Client: My target is UDP-4-amino-4,6-dideoxy-N-acetyl-beta-L-altrosamine N-acetyltransferase from Acinetobacter baumannii: MLDQKNAQLRLLGHDDLEMVLQWRNHDDIRKWMDNSDIITLSDHFAWFERNKNRTDRLFYIFEYQQQPQGYISFVMIPNSTAYEWGFYIKPDAEKGMGQLLGNIALNHAFNKLGLEKGFGQVLSFN

My starting nanobody is: DVQLQESGGGLVQAGGSLRLSCAASGSTSSIKLRGWWRQAPGKEREFVARIVGTTRILLADSVKGRFTISIDSAENTLALQMNRLKPEDTAVYYCFAIASGEYWGQGTQVTVSS

Predicted complex (target, then binder):
């Protein structure tokens, strides 16, 4: 049984990039993306370098019992105090992880980013 | 790593003002977001104000028009100017930052007497 007390977010680091790319390029995840093309490792690292020091966006790894299970982004909407957010769960995650991540993301938005409207994109699969 | 230290709390009469400060040390160039949160006895910690970068400010509805958040970049210090204080503003005020991780200060007590 999934317990929210075992769930946490931590900021995306360089050492996570290959793992996240494998998730992102998996057929079950990729088909739901605006850009469904395979992303190269080189492009993924370049994306991280362009974004890692930007203050208007935050990228997290979602962990359950200290095991990476998903990825979530918060991107501040231009000329706004709100965030657009979206996430995906790794392809072979246990059923219910998507709902748990969604709950944690809302909790993060209220408790750490301030009470504001957020626009979300949720990607999940069985 | 980032360390946060609050100061400026105390006892003040309703209608009065206080200015809280939060000094950041360590890897402070990595800070993406800073803010103030508060917790009254028996209540959950609640959002007060945050600033992203140096210019994108959000205030909780309950403090808009009374509180101002700012950064003094010369001293790497986050400030919360609290005016027209009310008894319901009584709480422990915590400095918070997002950088390489999430960091909290130890808290500073603000008590507003009627």
């Amino acid at each position: 049984m999934l317990d929210q007390k075992n769930a946490q977010l931590r900021l995306l680091g360089h050492d996570d990039l290959e793992m996240v790319l494998q998730w992102r390029n998996h057929d079950d995840i990729r088909k739901w993306m605006d850009n469904s093309d395979i992303i190269t490792l080189s492009d993924h690292f370049a994306w991280f370098e362009r974004n890692k020091n930007r203050t208007d966006r935050l990228f997290y790894i979602f962990e359950y019992q200290q095991q990476p299970q998903g990825y979530i982004s918060f991107v501040m909407i231009p000329n706004s105090t709100a965030y657009e957010w979206g996430f995906y769960i790794k392809p072979d995650a246990e059923k219910g992880m998507g709902q748990l991540l969604g709950n944690i993301a809302l909790n993060h938005a209220f408790n750490k980013l301030g009470l504001e409207k957020g626009f979300g994109q949720v990607l999940s699969f069985n | 790593d980032v360390q946060l230290q609050e100061s400026g709390g105390g006892l003040v009469q309703a209608g009065g003002s206080l200015r809280l400060s939060c000094a950041a040390s360590g890897s402070t160039s990595s800070i993406k977001l800073r803010g103030w949160w508060r917790q009254a006895p028996g209540k959950e910690r609640e959002f007060v104000a945050r600033i992203v970068g140096t210019t994108r400010i959000l205030l909780a509805d309950s403090v808009k028009g009374r509180f101002t958040i700012s950064i003094d970049s010369a001293e790497n210090t986050l400030a919360l100017q609290m005016n027209r204080l009310k008894p319901e503003d009584t709480a422990v005020y915590y400095c918070f930052a997002i950088a390489s991780g999430e960091y909290w200060g130890q808290g500073t007590q603000v008590t507003v007497s009627s």

Where do they meet?

Consultant: The site centres on two target stretches, Lys52 to Leu58 and Asn111 to Gly114, along with Met76 and Thr81. All three binder CDR loops and several framework residues touch it. Numbering is sequential along each chain and follows no antibody scheme. The structures and binding effects here are computed predictions, not measurements.

Client: Would ordering K32L give me a better binder?

Consultant: No, it is predicted to be far worse. In CDR1, Lys32 hydrogen-bonds to the target's Lys52 backbone and rests against its Thr55 and Leu58. Leucine's side chain cannot make that bond, which may be why no reliable complex emerges.

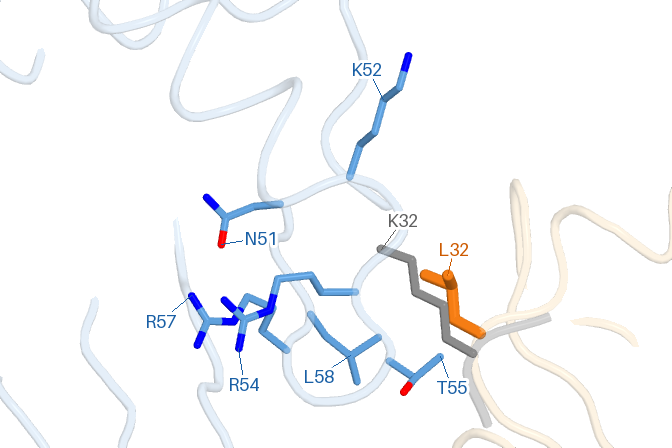
K32L is shown near target Lys52, Thr55 and Leu58, with the old side chain gray, the new one orange and target residues blue. Here and below, any dashes link polar atoms that lie close in one sampled model; the text follows the consensus of the predictions, so the two can differ.

Client: Is the variant with K32I and F96E a poorer binder than the best design so far?

Consultant: Yes, far poorer in the predictions, with no dependable placement. Isoleucine also lacks Lys32's bonding amine, while glutamate replaces a CDR3 ring lying against target Lys112. Pairing opposite charges there sounds attractive, but sacrifices a broad packing surface. Either edit could be responsible.

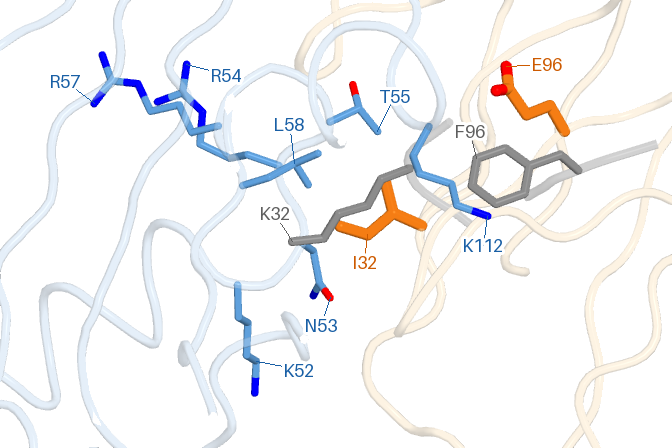
K32I and F96E are shown with target Lys52, Thr55, Leu58 and Lys112.

Client: Do R56S and F96L make the association less stable?

Consultant: Yes, the modelled association is much less stable, and its geometry uncertain. Arg56 in CDR2 normally leans on target Met76, and binder Phe96 on target Lys112. Both replacements are smaller, so lost packing is plausible at either spot.

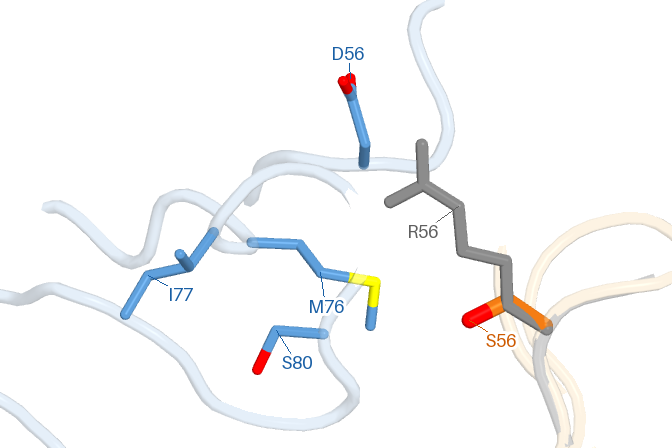
R56S is overlaid on the earlier design's pose near target Met76 and Ser80.

Client: Can you tell me whether S100I improves affinity?

Consultant: No, predicted affinity drops. Ser100 in CDR3 only grazes target Leu11, and isoleucine does the same. The added hydrophobic bulk finds no new packing, though the contacts don't explain the decline.

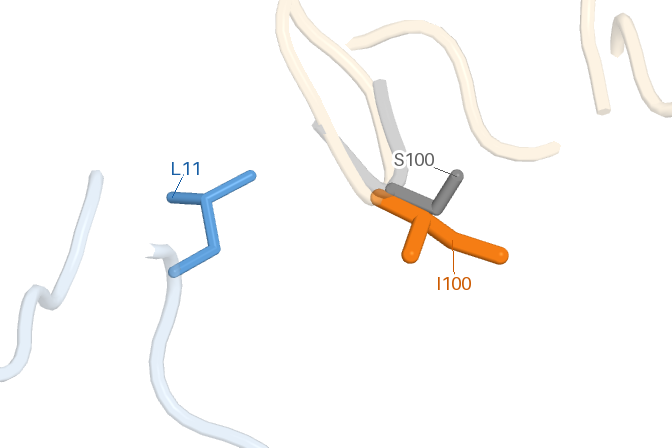
S100I is shown beside target Leu11.

Client: Would I31T with G53T give me a better binder?

Consultant: No, expect a far worse one, with no clear binding position. Ile31 in CDR1 and Gly53 in CDR2 each just brush target Thr55. Threonine might disturb either loop's shape, but such faint contacts cannot settle the cause.

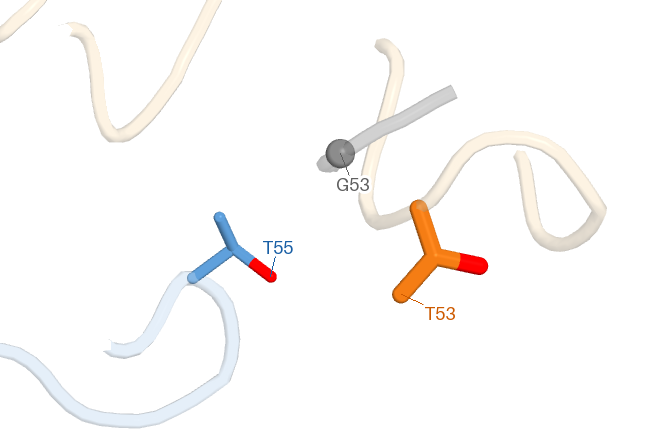
G53T is shown beside target Thr55.

Client: Is the G53H variant a poorer binder?

Consultant: Yes, it is predicted to be poorer. Histidine turns glycine's glancing contact with target Thr55 into packing and a hydrogen bond, and binder Trp37 and Phe96 gain contacts too. However, binder Arg50 loses its bond to the target's Leu113 backbone, and binder Glu102 its salt bridge to target Lys112. Those losses may outweigh the gains.

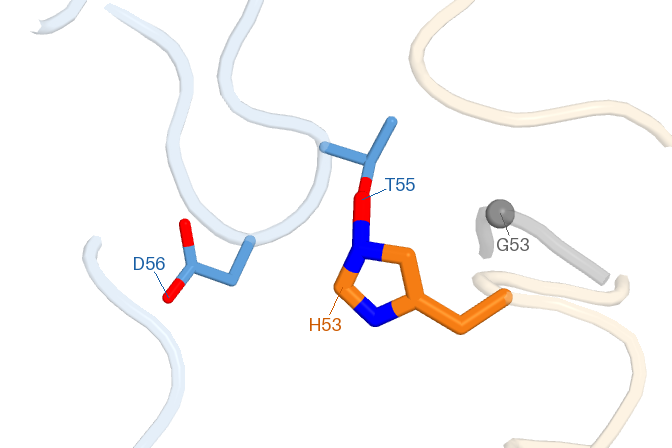
G53H is shown with target Thr55 and Asp56.

Client: Do S30I and S100T make the association less stable?

Consultant: No, the computed association becomes more stable, and both edits carry forward in the best design so far. Ser30 in CDR1 has no lasting target contact, whereas Ile30 lies against target Asn53. Binder Leu33 also gains packing against target Leu113, while Thr100 still only skims target Leu11. The new packing may be what helps, but neither edit can take sole credit.

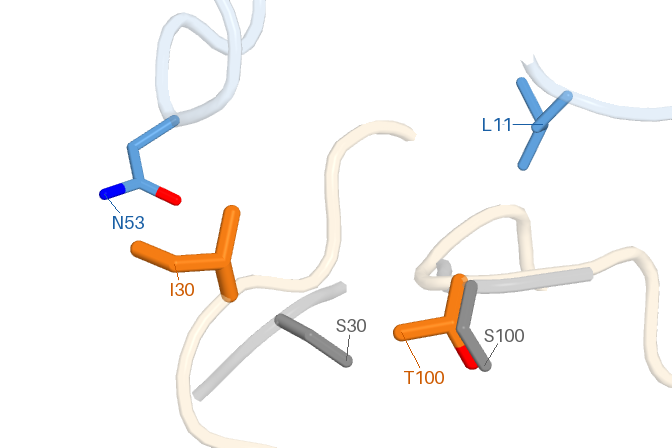
S30I and S100T are shown with target Asn53 and Leu11.

Client: Does I30S with T100Q improve affinity?

Consultant: No, modelled affinity falls. Restoring serine gives up the contact with target Asn53, and glutamine hardly reaches target Leu11. Binder Lys32 also loses a bond that the best design so far makes to the target's Arg57 backbone. This fits a useful role for Ile30, though glutamine could share the blame.

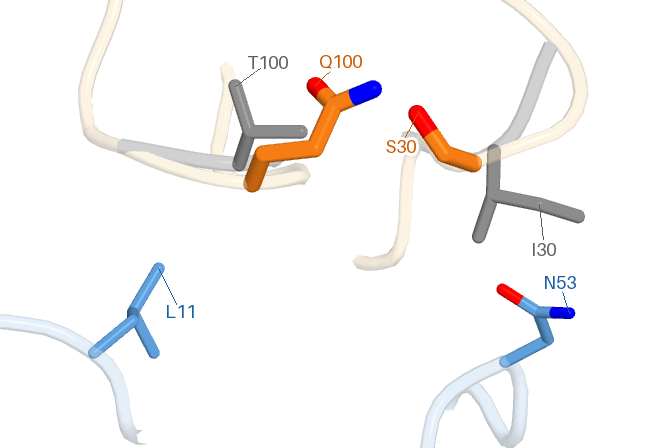
I30S and T100Q are shown with target Asn53 and Leu11.

Client: Would ordering L58Q give me a better binder than I have now?

Consultant: No, a worse one is predicted. The binder's Leu58, in CDR2, sits against target Thr81 and Gly114. Glutamine keeps the Gly114 contact and bonds to its backbone, but lets go of Thr81. A polar amide must shed water to bind, and the new bond may not repay that cost and the lost packing.

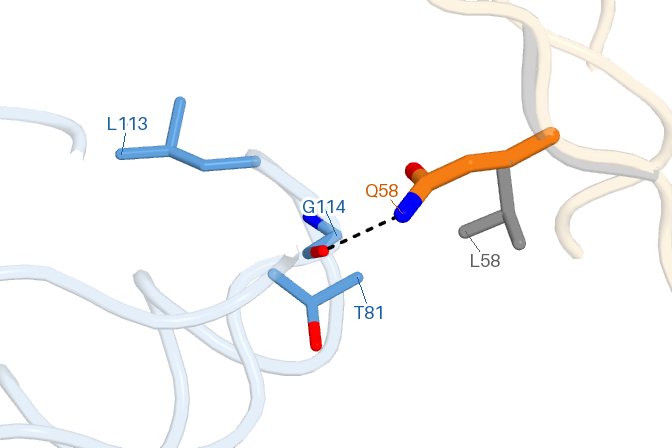
L58Q is shown near target Thr81, Leu113 and Gly114, with the old binder overlaid on the new pose.

Client: Is the variant with L33K and V52P a poorer binder?

Consultant: Yes, far poorer by prediction, with no credible docking. Binder Leu33 contacts target Leu113, and Val52 in CDR2 contacts target Thr55 and Met76. Lysine brings charge to a hydrophobic contact and proline constrains the backbone, so either could spoil the fit.

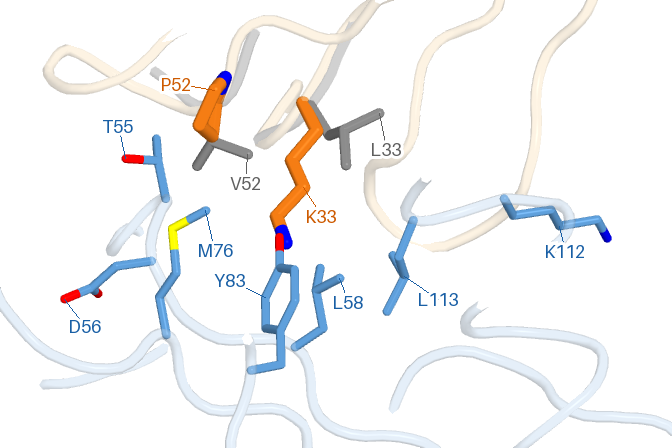
L33K and V52P are overlaid on the earlier design's pose near target Thr55, Met76 and Leu113.

Client: Does F96L alone make the association less stable?

Consultant: Yes, much less stable as modelled, and the binder has no settled position. Phenylalanine's flat ring probably supports the long carbon chain of target Lys112 in a way leucine cannot. This edit could therefore account for the earlier result with R56S, leaving that edit's own effect unknown.

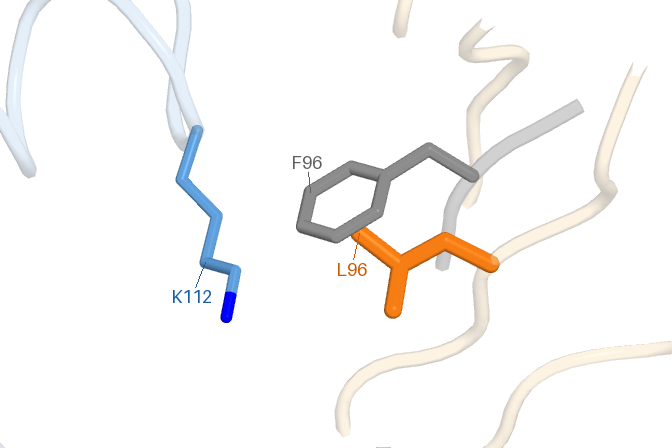
F96L is shown beside target Lys112.

Client: Can you tell me whether G53Q improves affinity?

Consultant: No, computed affinity drops. Like histidine, glutamine touches and hydrogen-bonds to target Thr55. Some packing appears elsewhere, but binder Val52 loses its own contact with Thr55, and binder Lys32 its bond to the target's Arg57 backbone. A side chain here seems to unsettle other contacts.

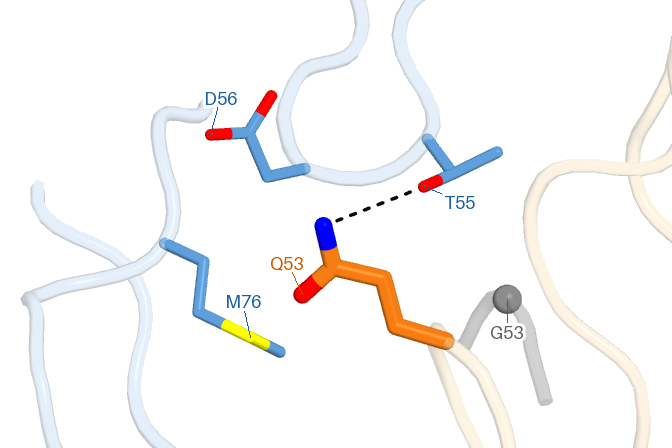
G53Q is shown with target Thr55, Asp56 and Met76.

Client: Would ordering R50K give me a better binder?

Consultant: No, it is expected to be far worse. Arg50 in CDR2 hydrogen-bonds to the target backbone at both Thr81 and Leu113. Lysine bonds to and rests against Leu113 but misses Thr81, and binder Leu33 loses its Leu113 contact. The charge is unchanged, so arginine's reach and forked tip probably matter.

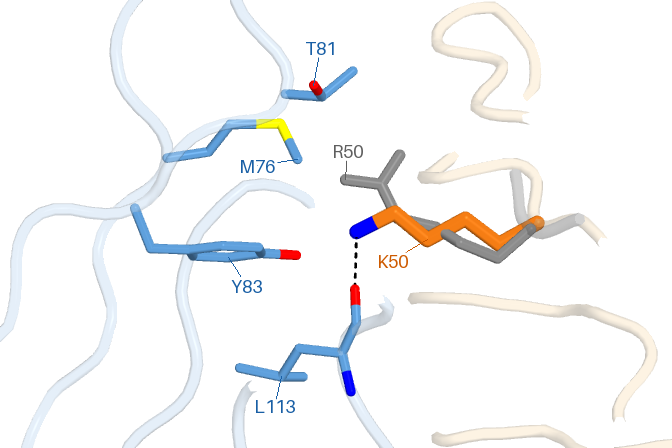
R50K is shown with target Met76, Thr81, Tyr83 and Leu113.

Client: Is the T100V variant a poorer binder than the best design so far?

Consultant: Yes, the prediction is far poorer, with no trustworthy arrangement. Valine is nearly threonine's shape, with a methyl replacing the hydroxyl. That hydroxyl may support CDR3 or favor contact with water, but Thr100's faint touch on target Leu11 doesn't explain so large a loss.

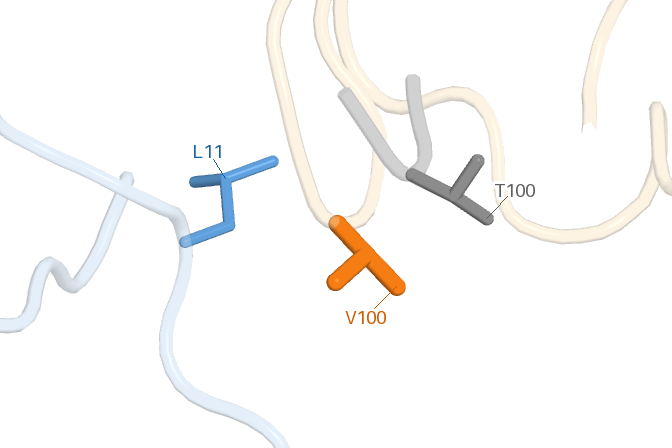
T100V is shown beside target Leu11.

Client: Does G53E make the association less stable?

Consultant: Yes, predicted stability falls. Glutamate also gains packing and a hydrogen bond at target Thr55, but puts negative charge near target Asp56. Although binder Lys64 gains a salt bridge to target Glu116, binder Val52 and Leu58 lose contact with target Thr55 and Thr81, respectively. Repulsion may contribute, yet uncharged replacements also fare worse, suggesting that glycine's size or flexibility matters.

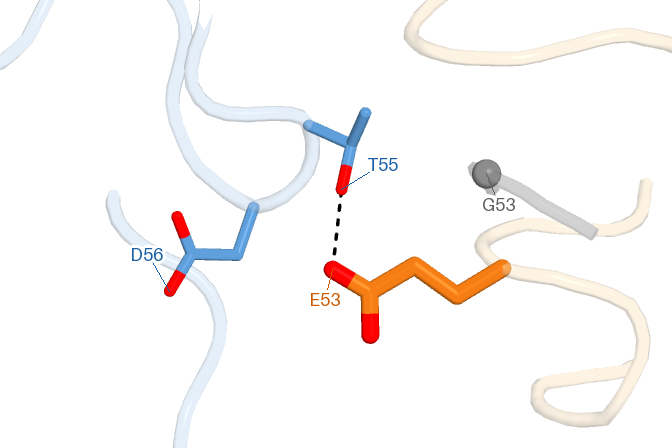
G53E is shown with target Thr55 and Asp56.

Client: Does I98L with G101N improve affinity?

Consultant: No, predicted affinity drops sharply, and no convincing complex forms. In CDR3, Ile98 rests on the target's Leu58, while Gly101 scarcely meets target Leu11. Leucine branches differently and asparagine restricts a flexible position, so either could distort the loop.

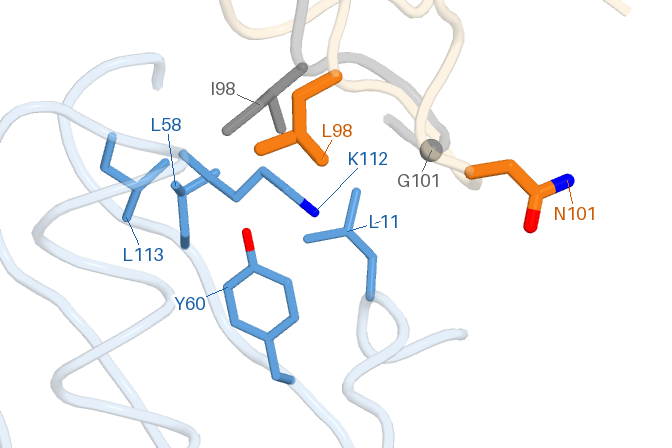
I98L and G101N are shown with target Leu11, Leu58 and Tyr60.

Client: Would ordering T100M give me a better binder?

Consultant: No, it is modelled as far worse and cannot be placed reliably. Threonine's marginal contact with target Leu11 again offers little explanation. Alongside isoleucine and valine, methionine suggests that this position prefers a small hydroxyl-bearing side chain despite its hydrophobic neighbour.

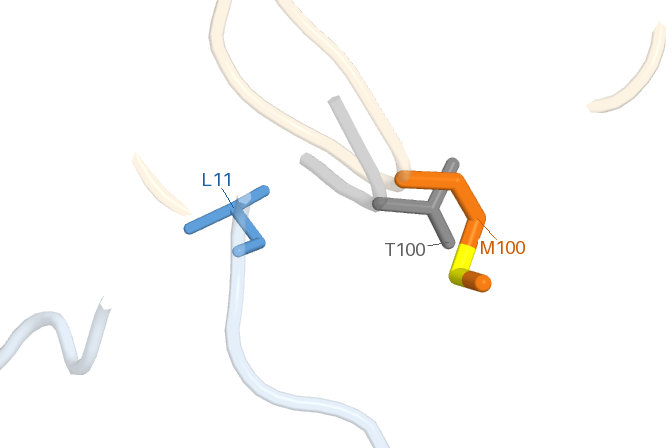
T100M is shown beside target Leu11.

Client: Is the R34W variant a poorer binder?

Consultant: No, it is predicted to bind better, and the edit is kept. Neither arginine nor tryptophan at this CDR1 position touches the target consistently, so direct contacts don't explain the gain. Tryptophan might help hold the binding loops in shape.

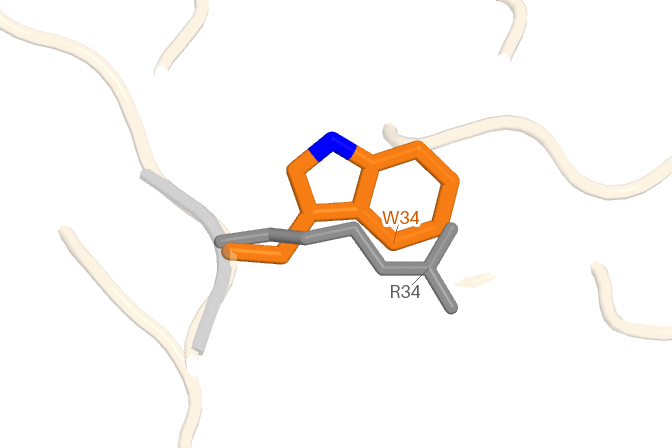
R34W is shown with no target residue close enough to draw.

Client: Which design is best overall?

Consultant: The one carrying S30I, R34W and S100T, which has a confidently modelled interface and is predicted to bind far better than the start: DVQLQESGGGLVQAGGSLRLSCAASGSTSIIKLWGWWRQAPGKEREFVARIVGTTRILLADSVKGRFTISIDSAENTLALQMNRLKPEDTAVYYCFAIATGEYWGQGTQVTVSS

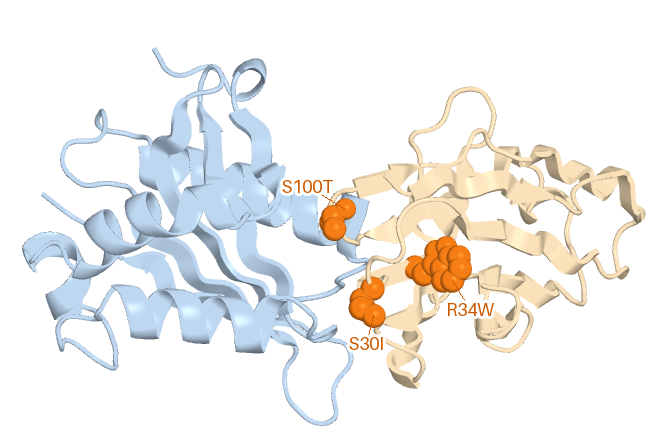
The final complex is shown with the target pale blue, the binder pale orange and the side chains from S30I, R34W and S100T as orange spheres.

Client: What does this target want from a binder?

Consultant: The predictions favor long hydrogen-bond donors that reach the target's backbone: binder Lys32 for target Lys52, and binder Arg50 for target Thr81 and Leu113. They also favor aromatic Phe96 against target Lys112, which binder Trp37 and the salt-bridging Glu102 flank, although no variant alters those two.

Hydrophobic binder residues Ile30, Leu33, Val52, Leu58 and Ile98 supply the surrounding packing, with only Leu58 examined alone. Where the binder makes little or no contact, the predictions prefer glycine at 53, a small hydroxyl-bearing residue at 100 and tryptophan at 34.

They argue against hydrophobic replacements at 32 or 100, and against gaining a hydrogen bond at 53 or 58 at the expense of existing contacts. Even conservative-looking edits such as R50K, F96L and T100V carry large predicted costs.